Designing a nanobody against a helical face of a NIPSNAP domain-containing protein

The chemical problem at this site is that greasy and charged groups sit side by side. On this helical face of a NIPSNAP domain-containing protein, leucines and a valine lie among glutamates, an arginine and neutral polar residues, so a binder has to cover the hydrocarbon without burying charges that lack a partner. The structures and every effect on binding described here are computed predictions, not measurements.

The target sequence is: MITCHLRYEIDPSQAVAFETYVTGWIPIVTRFGGTHHGCFLPHEGANDIAYALFSFPSLAAYEDYRAAIRQDPEAQRLWQLSTETRCIRRFDRTFLRPAMQPSGGVEAA

The starting nanobody, 115 residues long, is: QLQLVESGGGLVQAGGSMRLSCAASRNIVVYDMGWHRQAPGKQRELVAKIFLSSTDYADSVKGRFTISRDNTKNTVYLQMNSLKVEDTAVYYCAAEEYATKELYWGQGTQVTVSS

Structure prediction before any mutation:
């Protein structure tokens, strides 16, 4: 099991577009065999930092997902949304090993 | 709830032009916006749609109709040129929220093309 952590630096004036973008990935991740753990928007503190987390069974499964979404029409529409609204200024993607017991039938690391 | 209000319909002679407007009650940037029409005795059909800068048209209107949007006014337009009698219909504005797929309709505006 591998978990992808996304940290977004967003444009606060484009919060509606960003929320649509980040939540739009939930069904896409699921369709390609991932588990989405949630999207977290600014509330208290910094007004421009958001997070998302999702997991795949392995890095190989993640690489297959990345290849498949390049041709996915819904993924293409989300990229268009982010590009045209400029809701994302910068992001960091980090891969982590989960320390908690898995749910949904995958074995613990 | 998203509210949609069409305007700009009326009577026009064949070969003429007309511009329809659809005013939305809130920001439309995350909506798939479109125009549909229903001619007497026919089913409602898609005419044009727009999402961000991407547009698509029914074959029967390509080259004659142009969909556009002004996000600062929360308004979508349909410019109709070279109008034909067969373009006579009630025109409806539609909005589909990208994330939820929830669909909203305006009340419709009548377009009548006389020969």
């Amino acid at each position: 099991m591998i978990t992808c952590h996304l940290r977004y630096e967003i444009d606060p004036s484009q919060a509606v577009a960003f929320e649509t973008y980040v939540t739009g990935w939930i069904p896409i991740v699921t369709r390609f065999g991932g588990t989405h753990h949630g999207c977290f928007l600014p509330h208290e503190g910094a007004n421009d930092i958001a997070y998302a987390l999702f997991s795949f069974p392995s890095l190989a499964a993640y690489e297959d997902y990345r290849a498949a979404i390049r041709q996915d029409p819904e993924a293409q529409r989300l990229w268009q949304l982010s590009t045209e609204t400029r809701c994302i200024r910068r992001f960091d993607r980090t891969f982590l090993r989960p320390a908690m017991q898995p749910s949904g039938g995958v074995e613990a690391a | 709830q998203l509210q949609l209000v069409e305007s700009g319909g009326g009577l026009v002679q064949a070969g003429g032009s007309m511009r329809l407007s659809c005013a939305a009650s809130r920001n439309i940037v995350v909506y798939d916006m479109g125009w549909h029409r229903q001619a007497p005795g026919k089913q409602r059909e898609l005419v044009a749609k727009i999402f961000l800068s991407s547009t698509d048209y029914a074959d029967s209107v390509k080259g004659r109709f142009t969909i556009s949007r002004d996000n600062t006014k929360n308004t979508v337009y349909l410019q109709m040129n070279s109008l034909k009698v067969e373009d006579t219909a009630v025109y409806y504005c539609a909005a589909e929220e990208y994330a939820t797929k929830e669909l909203y309709w305006g009340q419709g505006t009548q377009v009548t093309v006389s020969s």

Numbering runs sequentially along each chain and follows no antibody scheme. In the binder's CDR1 loop, V30 rests against target V16 and T20, and D32 pairs with target R77. CDR2 positions 51 to 54 meet target R77, Q80, L81 and E84, while Y98 and K101 in CDR3 sit around target E74. Each design is made from the best one so far, the incumbent, and compared with it.

The first design changes Y to F at position 98. The tyrosine lies against target T20, E74, R77 and L78 and hydrogen bonds to the side chain and backbone of E74. The result is a better predicted binder and becomes the incumbent. Phenylalanine keeps the contacts with T20, R77 and L78 and gives up the hydrogen bonds. The ring seems to do the useful work, and the hydroxyl may not repay the cost of shedding its water.

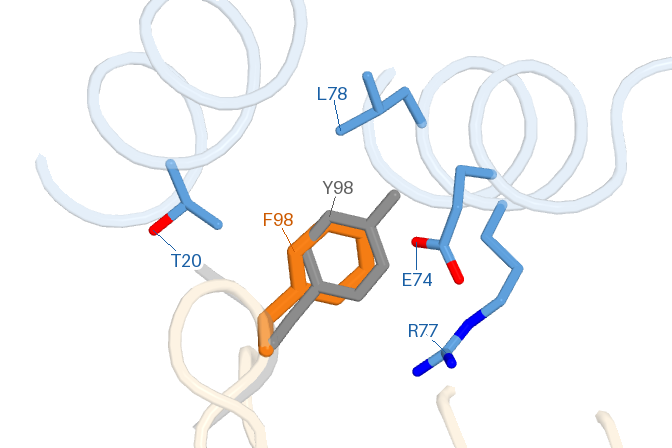
Y to F at position 98, with the old side chain in gray, the new one in orange and target T20, E74, R77 and L78 in blue. Each close-up shows one of several predicted models, with close polar atoms joined by dashes; the discussion ignores those that don't recur across predictions.

Next come D to K at position 32 and L to K at position 52. The aspartate forms a salt bridge with target R77, and the leucine sits against target Q80 and L81. This pair gives a far poorer predicted binder, with no reliable placement on the target. A lysine facing an arginine should be repelled, and another charge is a poor cover for L81, but their effects cannot be separated.

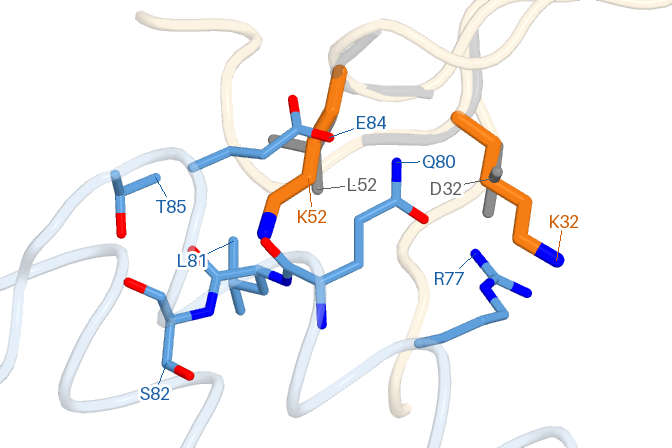
L to K at position 52 and D to K at position 32, overlaid on the earlier pose beside target R77, Q80, L81 and E84.

Another design combines D to E at position 32 with S to T at position 53. The aspartate is the partner of target R77, and the serine holds target E84 through backbone and side-chain hydrogen bonds. It is a much poorer predicted binder than the incumbent, and its pose is uncertain. Both substitutions are conservative, so geometry is the likely trouble, either the longer acid or the threonine's added methyl group.

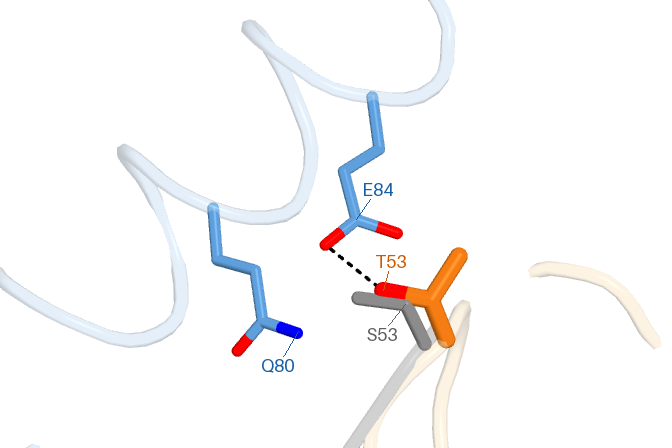
S to T at position 53, with target Q80 and E84.

The fourth design changes F to W at position 51, where the phenylalanine touches target R77 and Q80. A better predicted binder results, and W51 joins F98 in the incumbent. The tryptophan lies against R77, and binder F98 picks up contact with target E74. A broad, electron-rich indole is a good partner for arginine, which plausibly accounts for the gain.

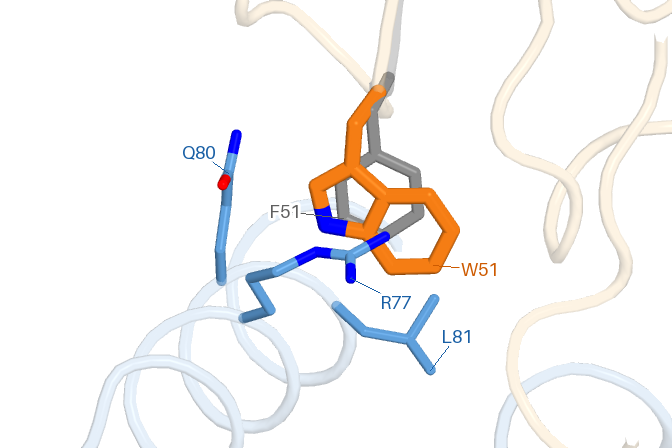
F to W at position 51, with target R77, Q80 and L81.

One residue along, L to V at position 52 shortens the side chain covering target Q80 and L81. The design is about as good a predicted binder as the incumbent, which keeps its leucine. Valine touches the same residues plus E84. Binder W51 gains a hydrogen bond to the backbone of target R77 and contact with L81, while binder S53 loses its backbone hydrogen bond to target E84. These shifts may simply cancel.

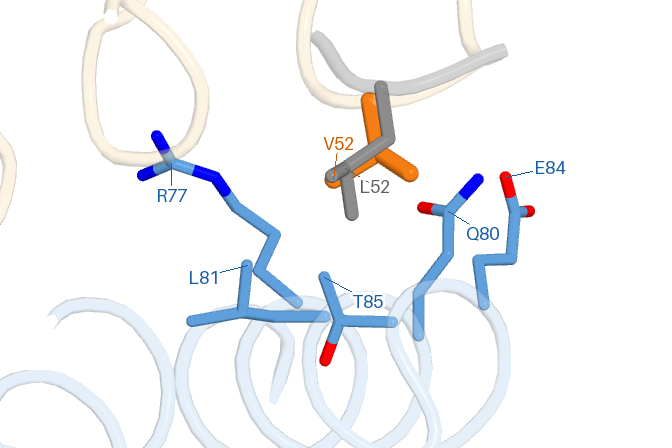
L to V at position 52, with target R77, Q80, L81 and E84.

The next substitutions are S to G at position 53 and S to G at position 54. These serines hydrogen bond to target E84 and Q80, respectively. With both gone, the nanobody is a far poorer predicted binder and finds no convincing pose. Glycine removes the hydroxyls and loosens the backbone, and either effect could unsettle CDR2.

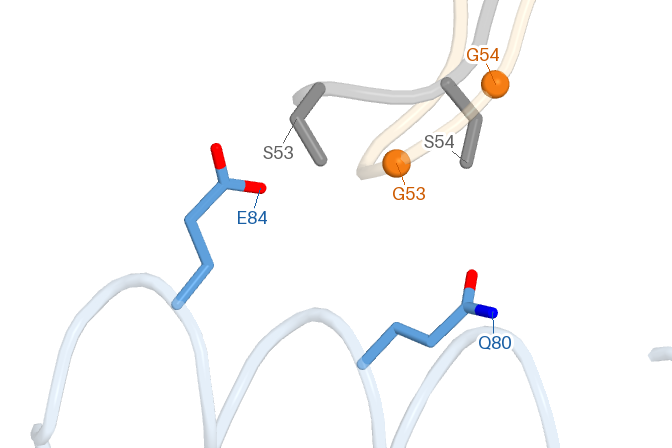
S to G at positions 53 and 54, with target Q80 and E84.

S to R at position 53 stands alone, replacing the serine that hydrogen bonds to target E84. This is a poorer predicted binder. The arginine keeps the backbone hydrogen bond, lies against E84 and forms a salt bridge with it, so the contacts do not explain the loss. One possibility is that an exposed ion pair earns too little to pay for ordering such a long side chain.

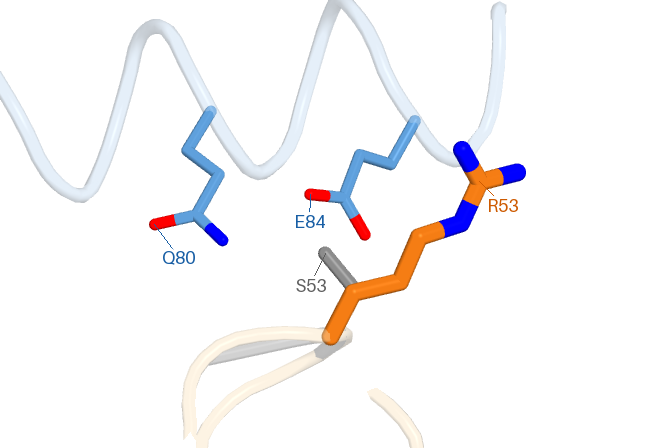
S to R at position 53, with target Q80 and E84.

In CDR3, K to I at position 101 replaces a lysine that pairs with target E74 but also sits near the like charge of target R77. The outcome is a much poorer predicted binder, without a dependable pose to inspect. Apparently the attraction to E74 is worth more than any relief from repulsion by R77.

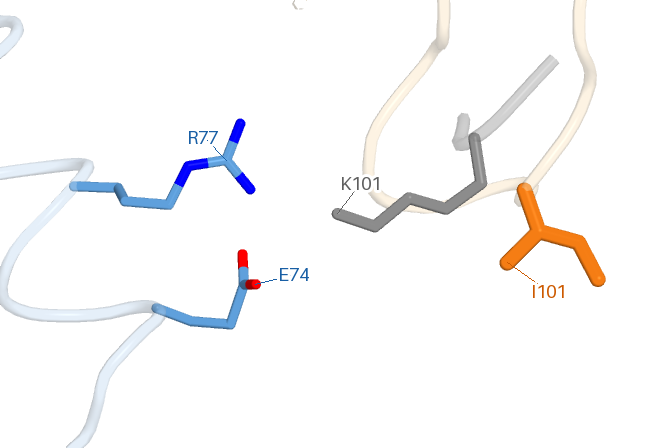
K to I at position 101, overlaid on the earlier pose beside target E74 and R77.

D to E at position 32 now comes with A to S at position 99. The aspartate bridges to target R77, and the alanine has no consistent contact. Together they make a better predicted binder, and both are carried forward alongside W51 and F98. Glutamate preserves the salt bridge, while the serine just grazes target T20 and T23. Longer reach or a small polar group at the rim could help, but neither can be credited alone. Since glutamate is tolerated here, suspicion for the third design's loss shifts toward T53, although the surrounding sequence differs.

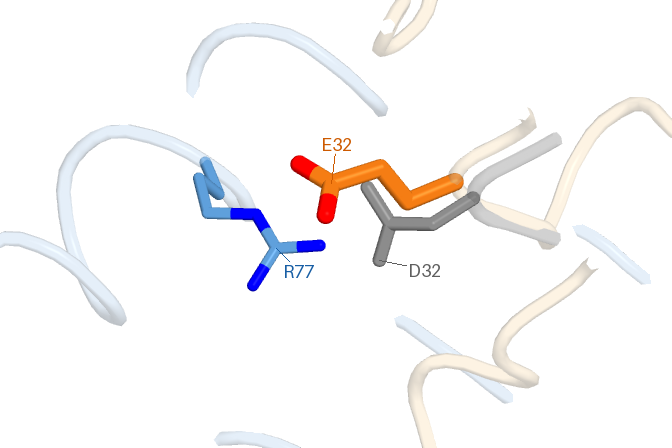
D to E at position 32, with target R77.

On this new incumbent, K to T at position 101 puts a short polar residue in place of the lysine paired with target E74. The design is a far poorer predicted binder. Threonine makes no lasting contact with the target. A polar and a greasy replacement have now fared alike, which points to the lysine's charge and reach as the things that matter.

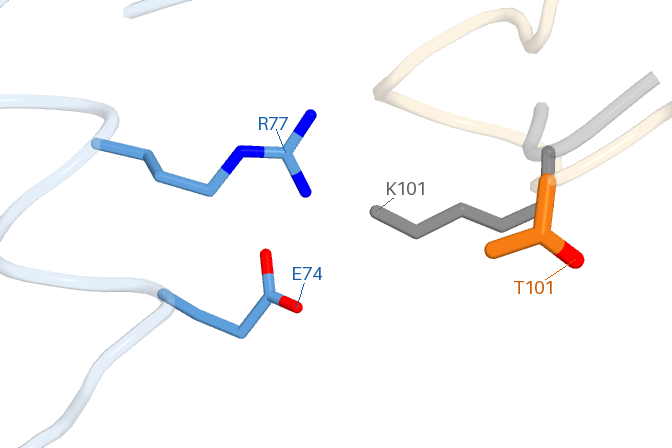
K to T at position 101, with target E74 and R77.

F to W at position 98 enlarges the ring lodged among target T20, E74, R77 and L78. What comes out is a much poorer predicted binder. Tryptophan retains E74, R77 and L78, trades T20 for G24 and hydrogen bonds to E74, while binder L52 gains contact with target E84. The larger ring probably sits differently in a space that suits phenylalanine. As with tyrosine, a hydrogen bond to E74 from this position brings no net benefit.

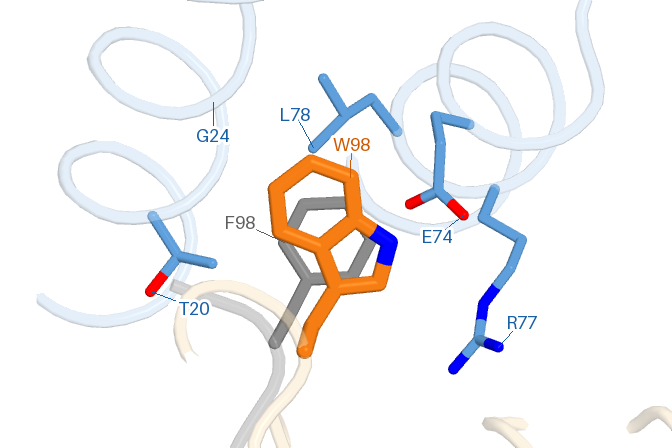
F to W at position 98, with target T20, G24, E74, R77 and L78.

The twelfth design pairs S to G at position 54 with F to R at position 98. The serine hydrogen bonds to target Q80, and the phenylalanine contacts target T20, E74, R77 and L78. It is a far poorer predicted binder and cannot be placed with confidence. Arginine would bring positive charge up against R77 and the nonpolar L78, though losing the serine may also contribute.

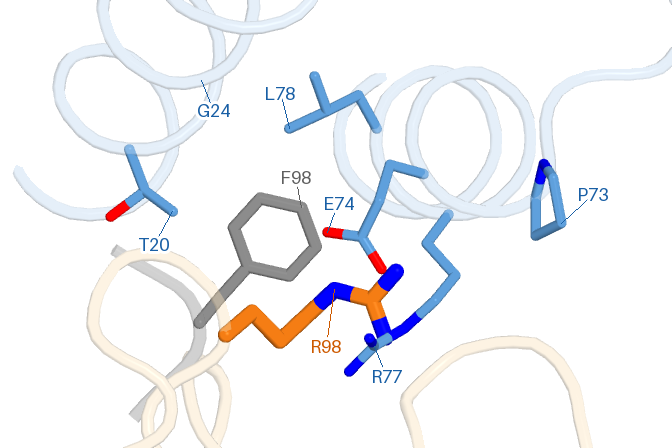
F to R at position 98, overlaid on the earlier pose beside target T20, E74, R77 and L78.

In CDR1, V to Q at position 29 alters a residue that only brushes target L81 and T85. This yields a poorer predicted binder. The glutamine instead hydrogen bonds to target Q14. The contacts offer no clear reason for the loss, although a hydrogen bond at the rim has to compete with water and may add little.

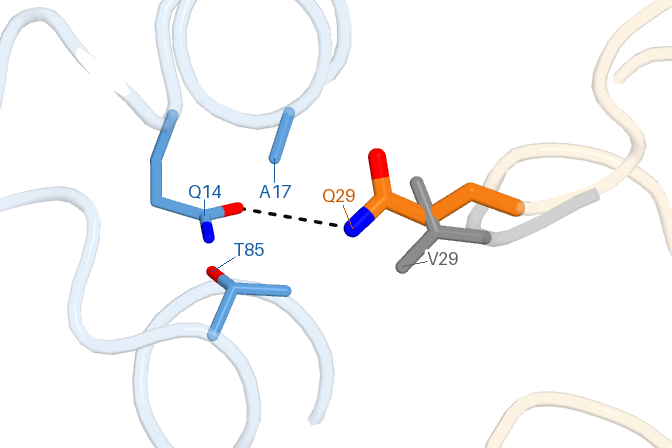
V to Q at position 29, with target Q14, A17 and T85.

L to F at position 52 puts an aromatic ring where leucine covers target Q80 and L81. Against the incumbent, it is a far poorer predicted binder. The ring contacts L81, E84 and T85 but leaves Q80, which gains a hydrogen bond with binder S53. Given that the smaller valine is tolerated, the ring's bulk or flat shape may disturb how CDR2 sits on the helix.

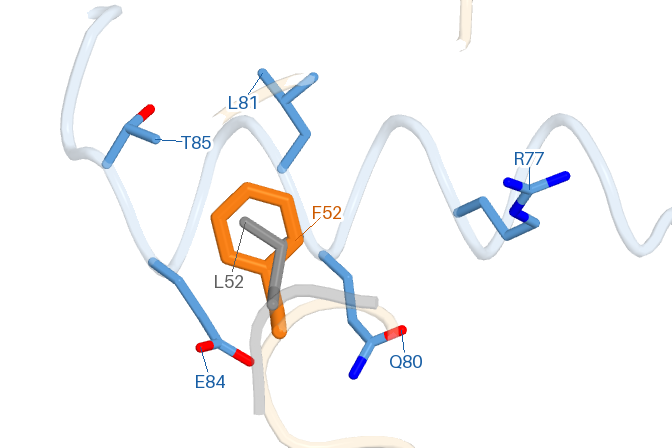
L to F at position 52, with target Q80, L81, E84 and T85.

W to F at position 51 and F to Y at position 98 restore the starting aromatics. In the incumbent, the tryptophan lies against target R77 and hydrogen bonds to its backbone, and the phenylalanine touches target T20, E74, R77 and L78. The reversal makes a much poorer predicted binder. Binder F51 still touches R77 but lacks the hydrogen bond, and Y98 again hydrogen bonds to E74. This agrees with the earlier single substitutions, without showing how the loss divides between them.

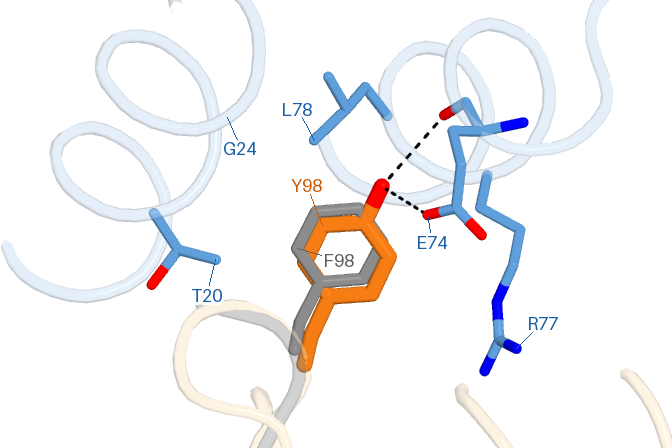
F to Y at position 98, with target T20, E74, R77 and L78.

Another design joins L to F at position 52 with S to A at position 99. The leucine covers target Q80 and L81, and the serine lightly touches target T20 and T23. This is a far poorer predicted binder. The ring contacts Q80, L81, E84 and T85, the alanine has no stable contact, and binder V30 gains target A17. Phenylalanine at 52 causes a large loss by itself, so little can be learned about S99. Here the ring keeps Q80, which suggests that its general fit matters more than that one contact.

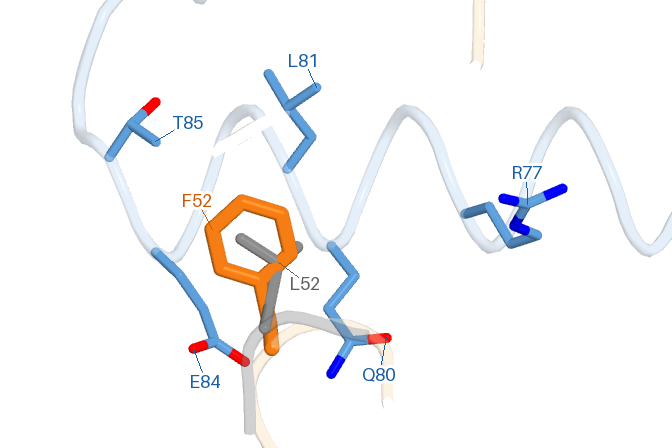
L to F at position 52, with target R77, Q80, L81, E84 and T85.

The best design overall is the ninth, carrying D to E at position 32, F to W at position 51, Y to F at position 98 and A to S at position 99. It is a far better predicted binder than the starting nanobody, though confidence in its modelled interface is only moderate.

Its sequence is: QLQLVESGGGLVQAGGSMRLSCAASRNIVVYEMGWHRQAPGKQRELVAKIWLSSTDYADSVKGRFTISRDNTKNTVYLQMNSLKVEDTAVYYCAAEEFSTKELYWGQGTQVTVSS

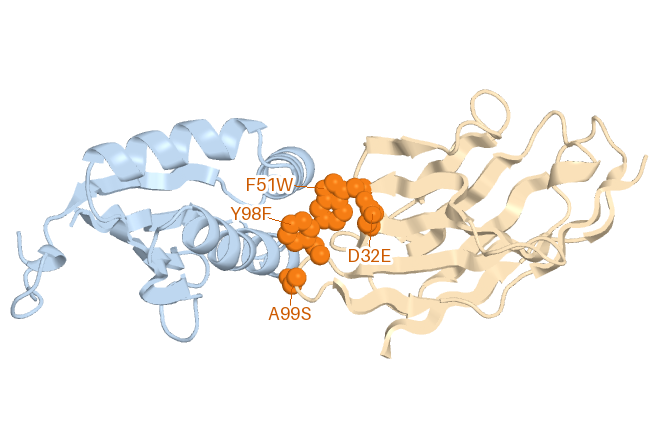
The whole final complex, with the target in pale blue, the binder in pale orange and the side chains that differ from the start as orange spheres.

The predictions favor a binder that surrounds target R77, with an acid at position 32, tryptophan at 51 and phenylalanine at 98, whose ring also covers target T20 and L78. They favor lysine at 101 to pair with target E74, a modest aliphatic residue such as leucine or valine at 52 over target Q80 and L81, and serines at 53 and 54 to hydrogen bond with target E84 and Q80. The evidence for positions 32, 54 and 99 comes only from paired substitutions, and binder V30, which covers target V16 and T20, is never varied.

They disfavor tyrosine or tryptophan at 98, phenylalanine at 52, arginine at 53, glutamine at 29 and uncharged isoleucine or threonine at 101. Combinations that put positive charge at 32, 52 or 98, or replace the serines at 53 or 54 with glycine or the one at 53 with threonine, also fare badly. Several poorer designs gain a hydrogen bond or salt bridge, so on this surface the predictions seem to reward a side chain of fitting size and shape more than an added polar contact.